Engineer: The target is the bacterial large ribosomal subunit protein bL17: MLHRKKGRKFGRKRDQHKALLKSMARSLILHEKIKTTHAKAKELAPYVEKLITRAKKNNLQAHRMIARVLDDKPRKKLVNEITKKYDKRQGGYTRITRLGARKSDSAQMAIIEFV

The starting design is a 78-residue minibinder: DPNVIEIEEVFARADERLRARGLSSLQEFFERMFNVPESSYPAAAAASGGGSLSAADAKRIVRLFYEALDEAEEELEQ

Co-folded model of the target and the binder:
Amino acid sequence: MLHRKKGRKFGRKRDQHKALLKSMARSLILHEKIKTTHAKAKELAPYVEKLITRAKKNNLQAHRMIARVLDDKPRKKLVNEITKKYDKRQGGYTRITRLGARKSDSAQMAIIEFV
Amino acid sequence: DPNVIEIEEVFARADERLRARGLSSLQEFFERMFNVPESSYPAAAAASGGGSLSAADAKRIVRLFYEALDEAEEELEQ
């Protein structure tokens, strides 16, 4: 029997959350501006900003970490294009703009974009 | 900007495409990946989905997932 009793449910929820964040980060990097719920935008911002901070270090460990998170197309865009805009900036790479409630379900919507 | 892509619509359209190809929904796909390290996602995308999954099959399934996302985004940009 696999010994997955302790911590199994905690790891499962965290892994599902990380997979969702990876997919949202991918779309943000490819389009540089996306619309989503305010709650998701708030979670996505620090996740993506950590990727940029890692990419700025430009070392082997950073490249390996980014390759685990992003497939080639968004990874190349992040490293070669997006990160270069923030060479002199330390943090605050994204902005969230509230849009109010969506009519269909009253969810609070927002735009997240690179500054 | 009215042309800003809404991520929830992207995921909904990608989900329809995955279901049309006989794959699990996007959410079920993520749930099946929960025991897999992040670095192994391409290799184990559907490891719990019906028995052993080869590395090649996992890469194919992850590629189909990203294709569904890309196609959904293209539809919304029109």

How does it sit?

Analyst: All structures and binding effects here are computational predictions, with no experimental measurements behind them. The binder's N-terminal segment lies along the target's K33–T36 strand, with E6 and E8 forming salt bridges to target R102 and K40. Binder helices 1 and 2 cover the target helix around A19–M24, while helix 4 meets target R26, S27 and H31.

Engineer: Does N3→G with Q27→L outperform the starting parent?

Analyst: No, they are predicted to perform alike. Binder position 3, in the opening loop, makes no steady contact either way. In helix 2, leucine reaches target L20 where glutamine had no lasting partner, without evident benefit.

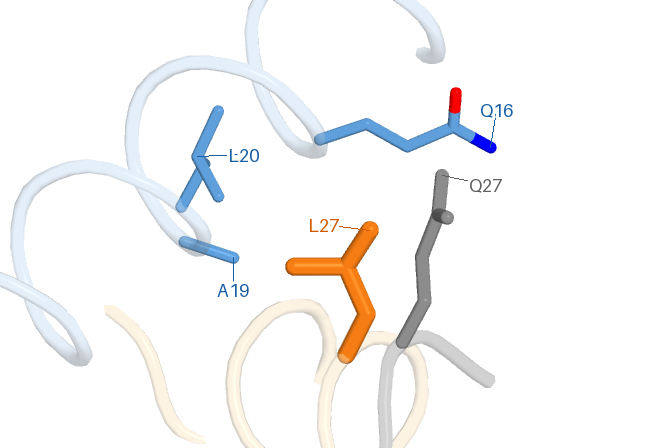
Q27→L near target Q16, A19 and L20, with the old side chain gray, the new one orange and target residues blue. Each close-up shows one of several predicted models, with close polar atoms joined by dashes; some don't hold up in repeat predictions, and the text doesn't count them.

Engineer: A colleague thinks Y66→F binds more poorly. Is that so?

Analyst: No, predicted binding is comparable. Both rings rest against target R26 and D71 from helix 4, so the hydroxyl seems dispensable in this parent.

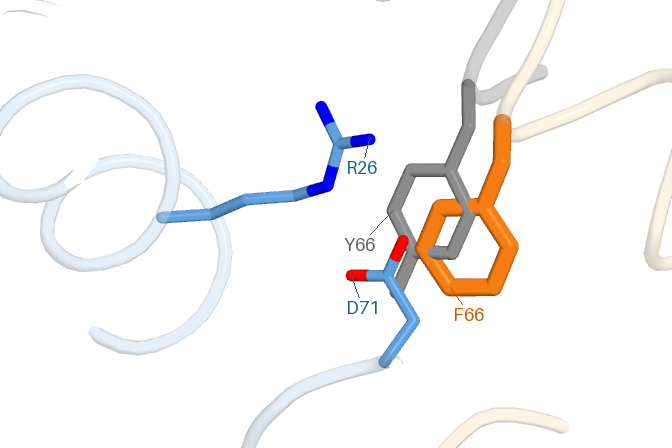
Y66→F beside target R26 and D71.

Engineer: Is I5→E with N35→K predicted to be the better binder?

Analyst: No, far worse, and it has no reliable pose. The parent's I5 touches target H31 and pairs its backbone with target K35; binder N35, in a loop, has no steady partner. A charge may disturb the strand pairing, though either mutation could be responsible.

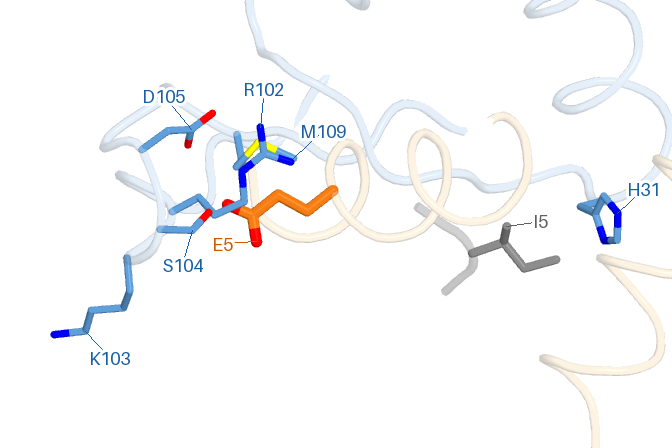
I5→E overlaid on the parent's pose, with target H31, R102 and M109 among the residues drawn.

Engineer: What's the verdict on Q27→L with E31→S?

Analyst: Favorable: predicted binding is stronger, and this becomes the parent. L27 covers target A19 and L20. Also in helix 2, S31 touches target D15 as well as Q16, which glutamate already reached. Since the earlier leucine variant was neutral, removing an acid near D15 may matter, alone or together with leucine.

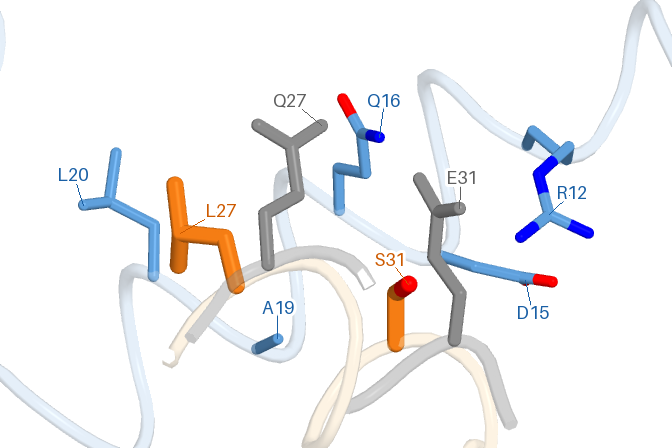
Q27→L and E31→S near target D15, Q16, A19 and L20.

Engineer: Does F30→H with Y66→F outperform this parent?

Analyst: No, it is predicted to underperform badly. In helix 2, histidine keeps target A19 and hydrogen-bonds to S23, but gives up phenylalanine's contact with K22. F66 drops a hydrogen bond that tyrosine makes to that lysine in this parent. A polar ring may cover the patch poorly, but the effects aren't separated.

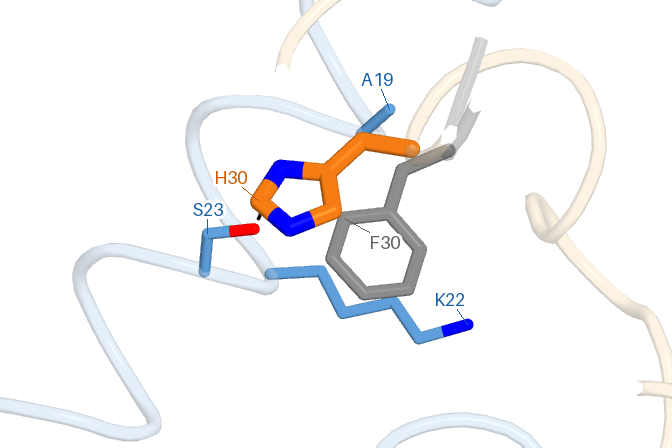
F30→H beside target A19, K22 and S23.

Engineer: Would my colleague be right to expect poorer binding from L27→V with N35→V?

Analyst: Yes, the prediction is weaker. Valine at 27 touches target Q16 instead of A19 and L20, probably lacking leucine's reach. Binder position 35 only grazes target R68 either way, while F30 and F34 both lose contacts.

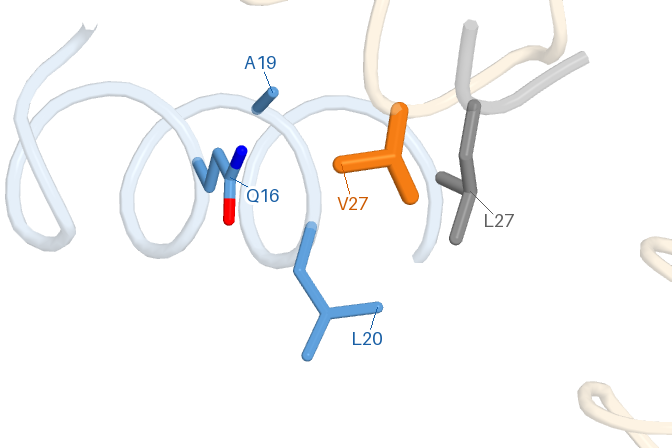
L27→V near target Q16, A19 and L20.

Engineer: Is F34→L with Y66→F predicted to bind better?

Analyst: Yes, and both carry forward. In the loop after helix 2, leucine keeps target D15 and K18 but releases R14. F66 stays against target R26 and D71, without the K22 hydrogen bond. Binder N35 gains a backbone hydrogen bond with target R68, so the loop may settle more favorably.

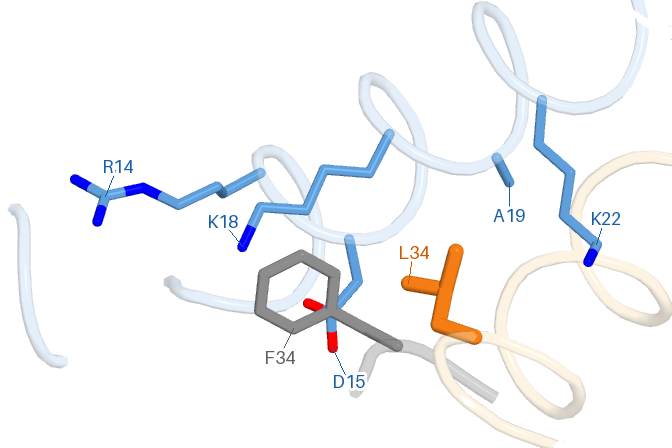
F34→L near target R14, D15 and K18.

Engineer: And the verdict on F11→I with E77→A?

Analyst: Favorable in the predictions, giving a new parent. In helix 1, phenylalanine lay against target L20, S23 and M24; isoleucine only brushes the first two. In helix 4, alanine forfeits a hydrogen bond to target H31. Binder E73 gains a salt bridge to target R26, but the contacts don't readily explain the improvement.

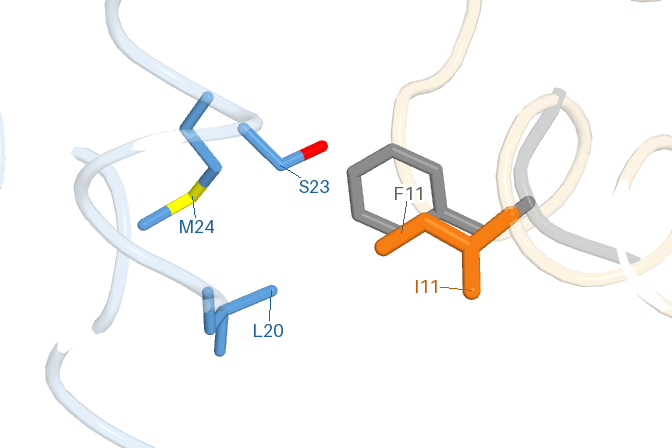
F11→I beside target L20, S23 and M24.

Engineer: Does E6→M with E8→P outperform the parent?

Analyst: No, it is predicted to do far worse, with no dependable pose. The mutations remove the acids that pair with target R102 and K40, along with E8's hydrogen bond to target T36. Proline could also distort the start of helix 1.

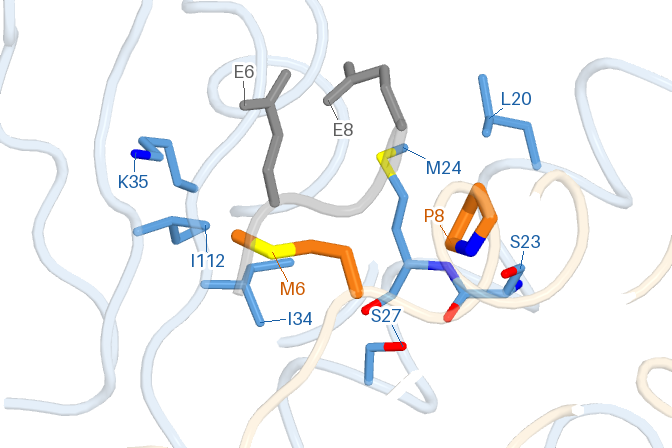
E6→M and E8→P overlaid on the parent's pose, with target M24, I34 and K35 among the residues drawn.

Engineer: My colleague suspects E6→K with E8→Q binds more poorly. Your opinion?

Analyst: The prediction agrees, by a wide margin, and the pose is again unresolved. Both salt bridges are forfeited, and lysine would bring a positive charge toward target R102. With no proline involved, the lost acids look like the common cause.

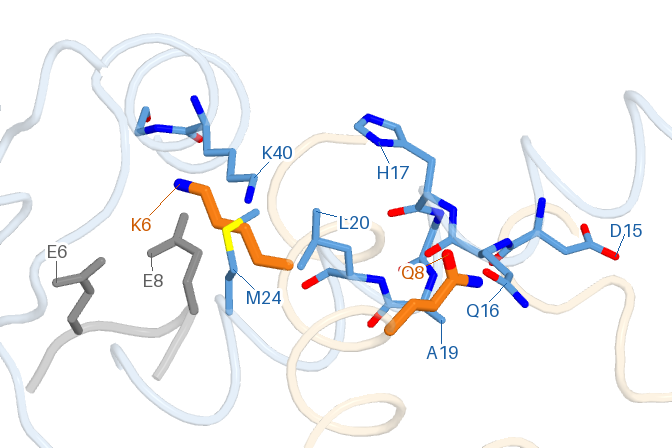
E6→K and E8→Q overlaid on the parent's pose, with target L20, M24 and K40 among the residues drawn.

Engineer: Is M33→D with E38→K predicted to be better?

Analyst: No, far worse. At the end of helix 2, aspartate forms a salt bridge with target R68, which methionine hardly touched. But in helix 3, lysine abandons E38's contacts with target D71 and D72, including a hydrogen bond to D72's backbone. Binder L34 also leaves target D15 and K18, suggesting a costly rearrangement.

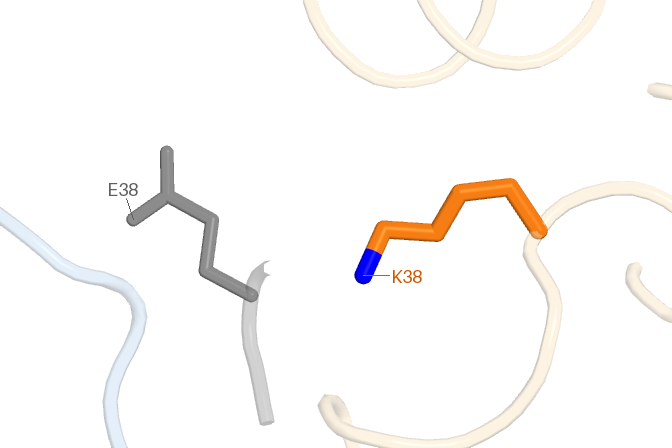
E38→K, with no target residue close enough to draw.

Engineer: What's the verdict on I7→Q with L34→W?

Analyst: Unfavorable: weaker predicted binding. In helix 1, glutamine keeps target M24 and the K35 backbone pairing and hydrogen-bonds to S23 and S27, but loses T36. Tryptophan trades target D15 for K22 and Y47. Burying a polar group or adding bulk could each be the cost.

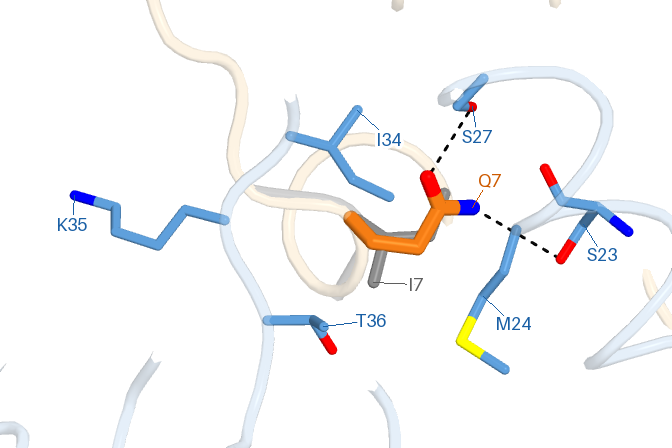
I7→Q among target S23, M24, S27, K35 and T36.

Engineer: Does F66→Y alone outperform the parent?

Analyst: No, it is predicted to underperform greatly. The ring still meets target R26 and D71, but binder N35 loses its backbone bond with target R68, and E38 loses contact with D72. The same swap made no difference in the starting design, so the hydroxyl's cost apparently depends on the surrounding arrangement.

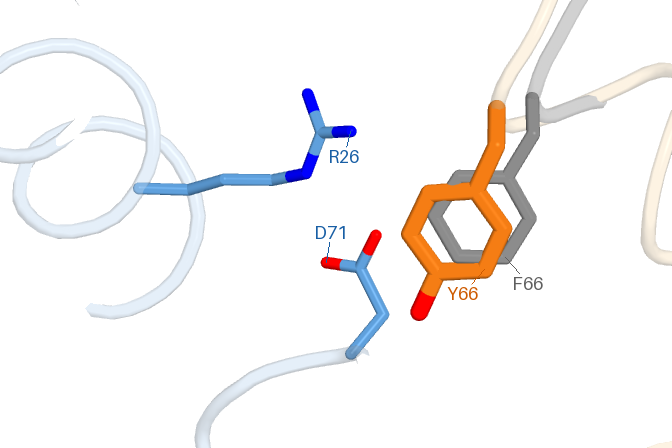
F66→Y beside target R26 and D71.

Engineer: Does D70→I bind more poorly, as my colleague supposes?

Analyst: Yes, much more poorly in the model. This helix 4 position goes from a salt bridge with target R26 to simple packing against it. A hydrophobic side chain probably makes a poor neighbor for that charge.

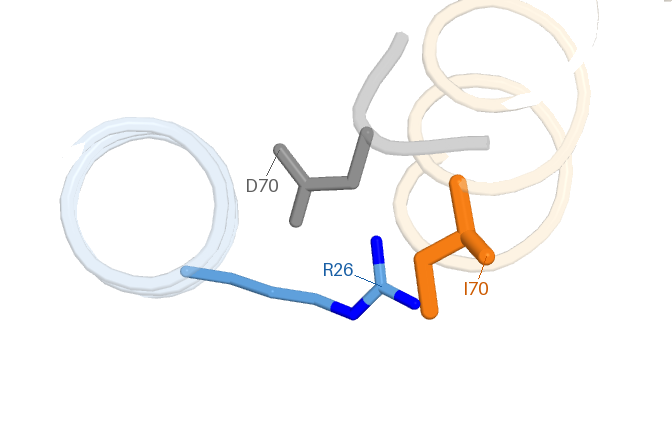
D70→I beside target R26.

Engineer: Is L34→F with F66→Y predicted to be better?

Analyst: No, far worse. Both positions keep their target partners, but binder E38 loses its hold on target D72. Tyrosine alone produces a large drop, so this says little about phenylalanine at 34.

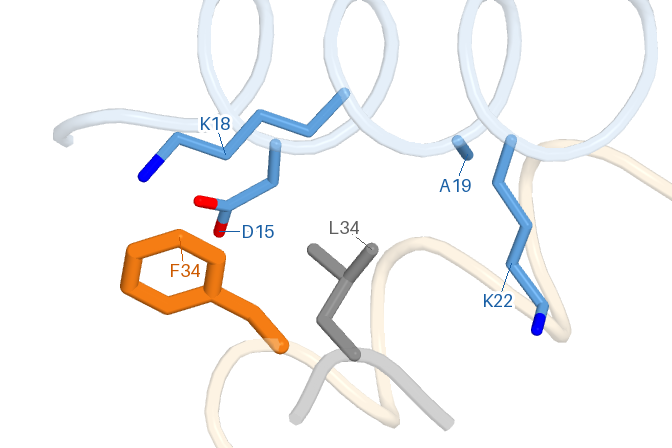
L34→F near target D15, K18, A19 and K22.

Engineer: What's the verdict on I7→T with E28→M?

Analyst: Strongly unfavorable in the prediction, with no trustworthy pose. The parent's I7 nestles against target M24 and T36, whereas E28, in helix 2, just skims target Q16. I suspect the smaller, more polar threonine, though it isn't isolated.

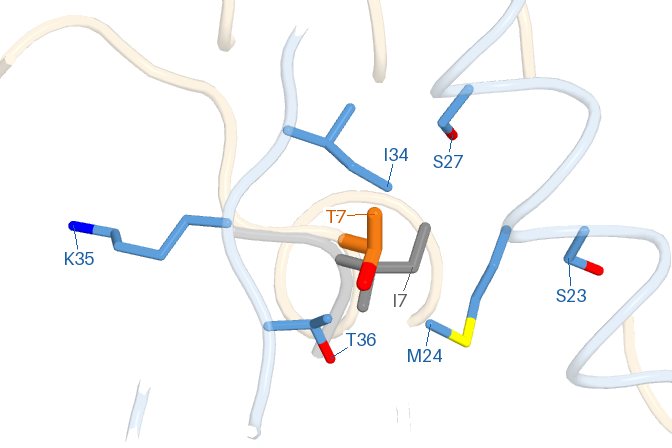
I7→T near target M24, I34, K35 and T36.

Engineer: Does L34→E with E38→H outperform the parent?

Analyst: No, its predicted binding is far weaker. E34 forms a salt bridge with target K18 but sits near the like-charged D15. H38 keeps target D71 and gains a backbone bond with A67, yet loses D72. Binder N35's backbone bond with target R68 also goes, so the loop may be displaced.

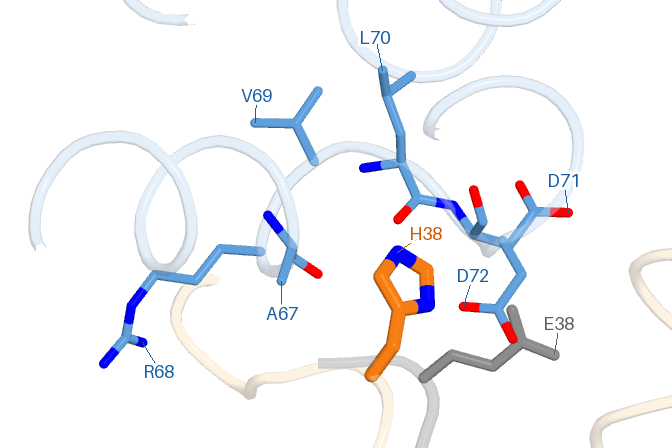
E38→H near target A67, R68, D71 and D72.

Engineer: My colleague expects poorer binding from E8→D with D70→T. Do you?

Analyst: No, it is predicted to be comparable, so the parent stays. D8 loses target T36 but pairs with both K40 and R102. T70 has no steady contact. Either the effects offset each other, or the salt bridge to target R26 is expendable when a small polar residue replaces D70.

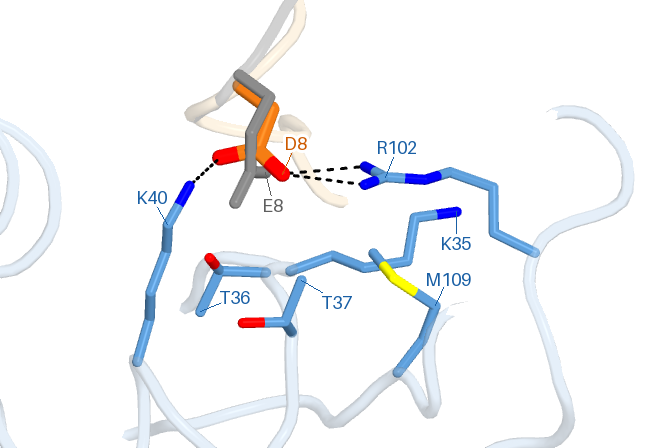
E8→D near target T36, K40 and R102.

Engineer: Is D1→G predicted to be the better binder?

Analyst: Yes, and it is kept. The binder's first residue gives up a salt bridge with target K33, and glycine makes no steady contact. Binder E8 gains a bridge to target R102 while E73 loses its own to R26. A freer terminus might help the neighboring segment settle, but the contacts leave that uncertain.

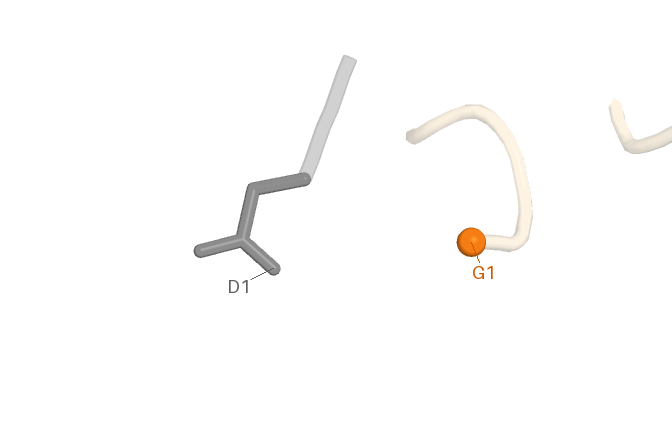
D1→G, with no target residue close enough to draw.

Engineer: Which design comes out best overall?

Analyst: That last variant, with D1→G, F11→I, Q27→L, E31→S, F34→L, Y66→F and E77→A. It is predicted to bind far better than the start, with a confidently modelled interface: GPNVIEIEEVIARADERLRARGLSSLLEFFSRMLNVPESSYPAAAAASGGGSLSAADAKRIVRLFFEALDEAEEELAQ

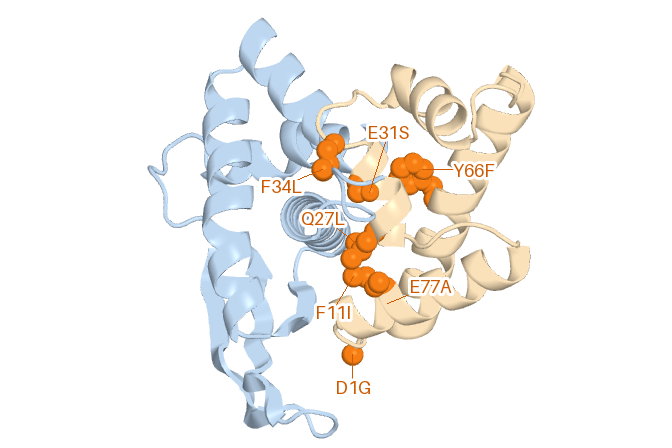
The final complex, with the target pale blue, the binder pale orange and the side chains that differ from the start as orange spheres.

Engineer: So what does this target want from a binder?

Analyst: The predictions favor backbone pairing with target K35, supported by hydrophobic I5 and I7 and by acids at binder positions 6 and 8 facing target R102 and K40. Along the target's D15–S23 stretch, they favor L27, F30, a small S31 and L34, although most of that evidence comes from paired mutations. At target R26, they favor F66 in the mature interface, with aspartate or perhaps a small polar residue at 70. Binder E38 appears worth keeping for its bond to the target's D72 backbone, despite the neighboring acids.

They disfavor removing both N-terminal acids, putting polar residues at binder positions 5, 7 or 30, isoleucine at 70, and restoring tyrosine at 66. Extra hydrogen bonds and salt bridges don't guarantee better predicted binding: several variants gain them, lose packing nearby and fare worse.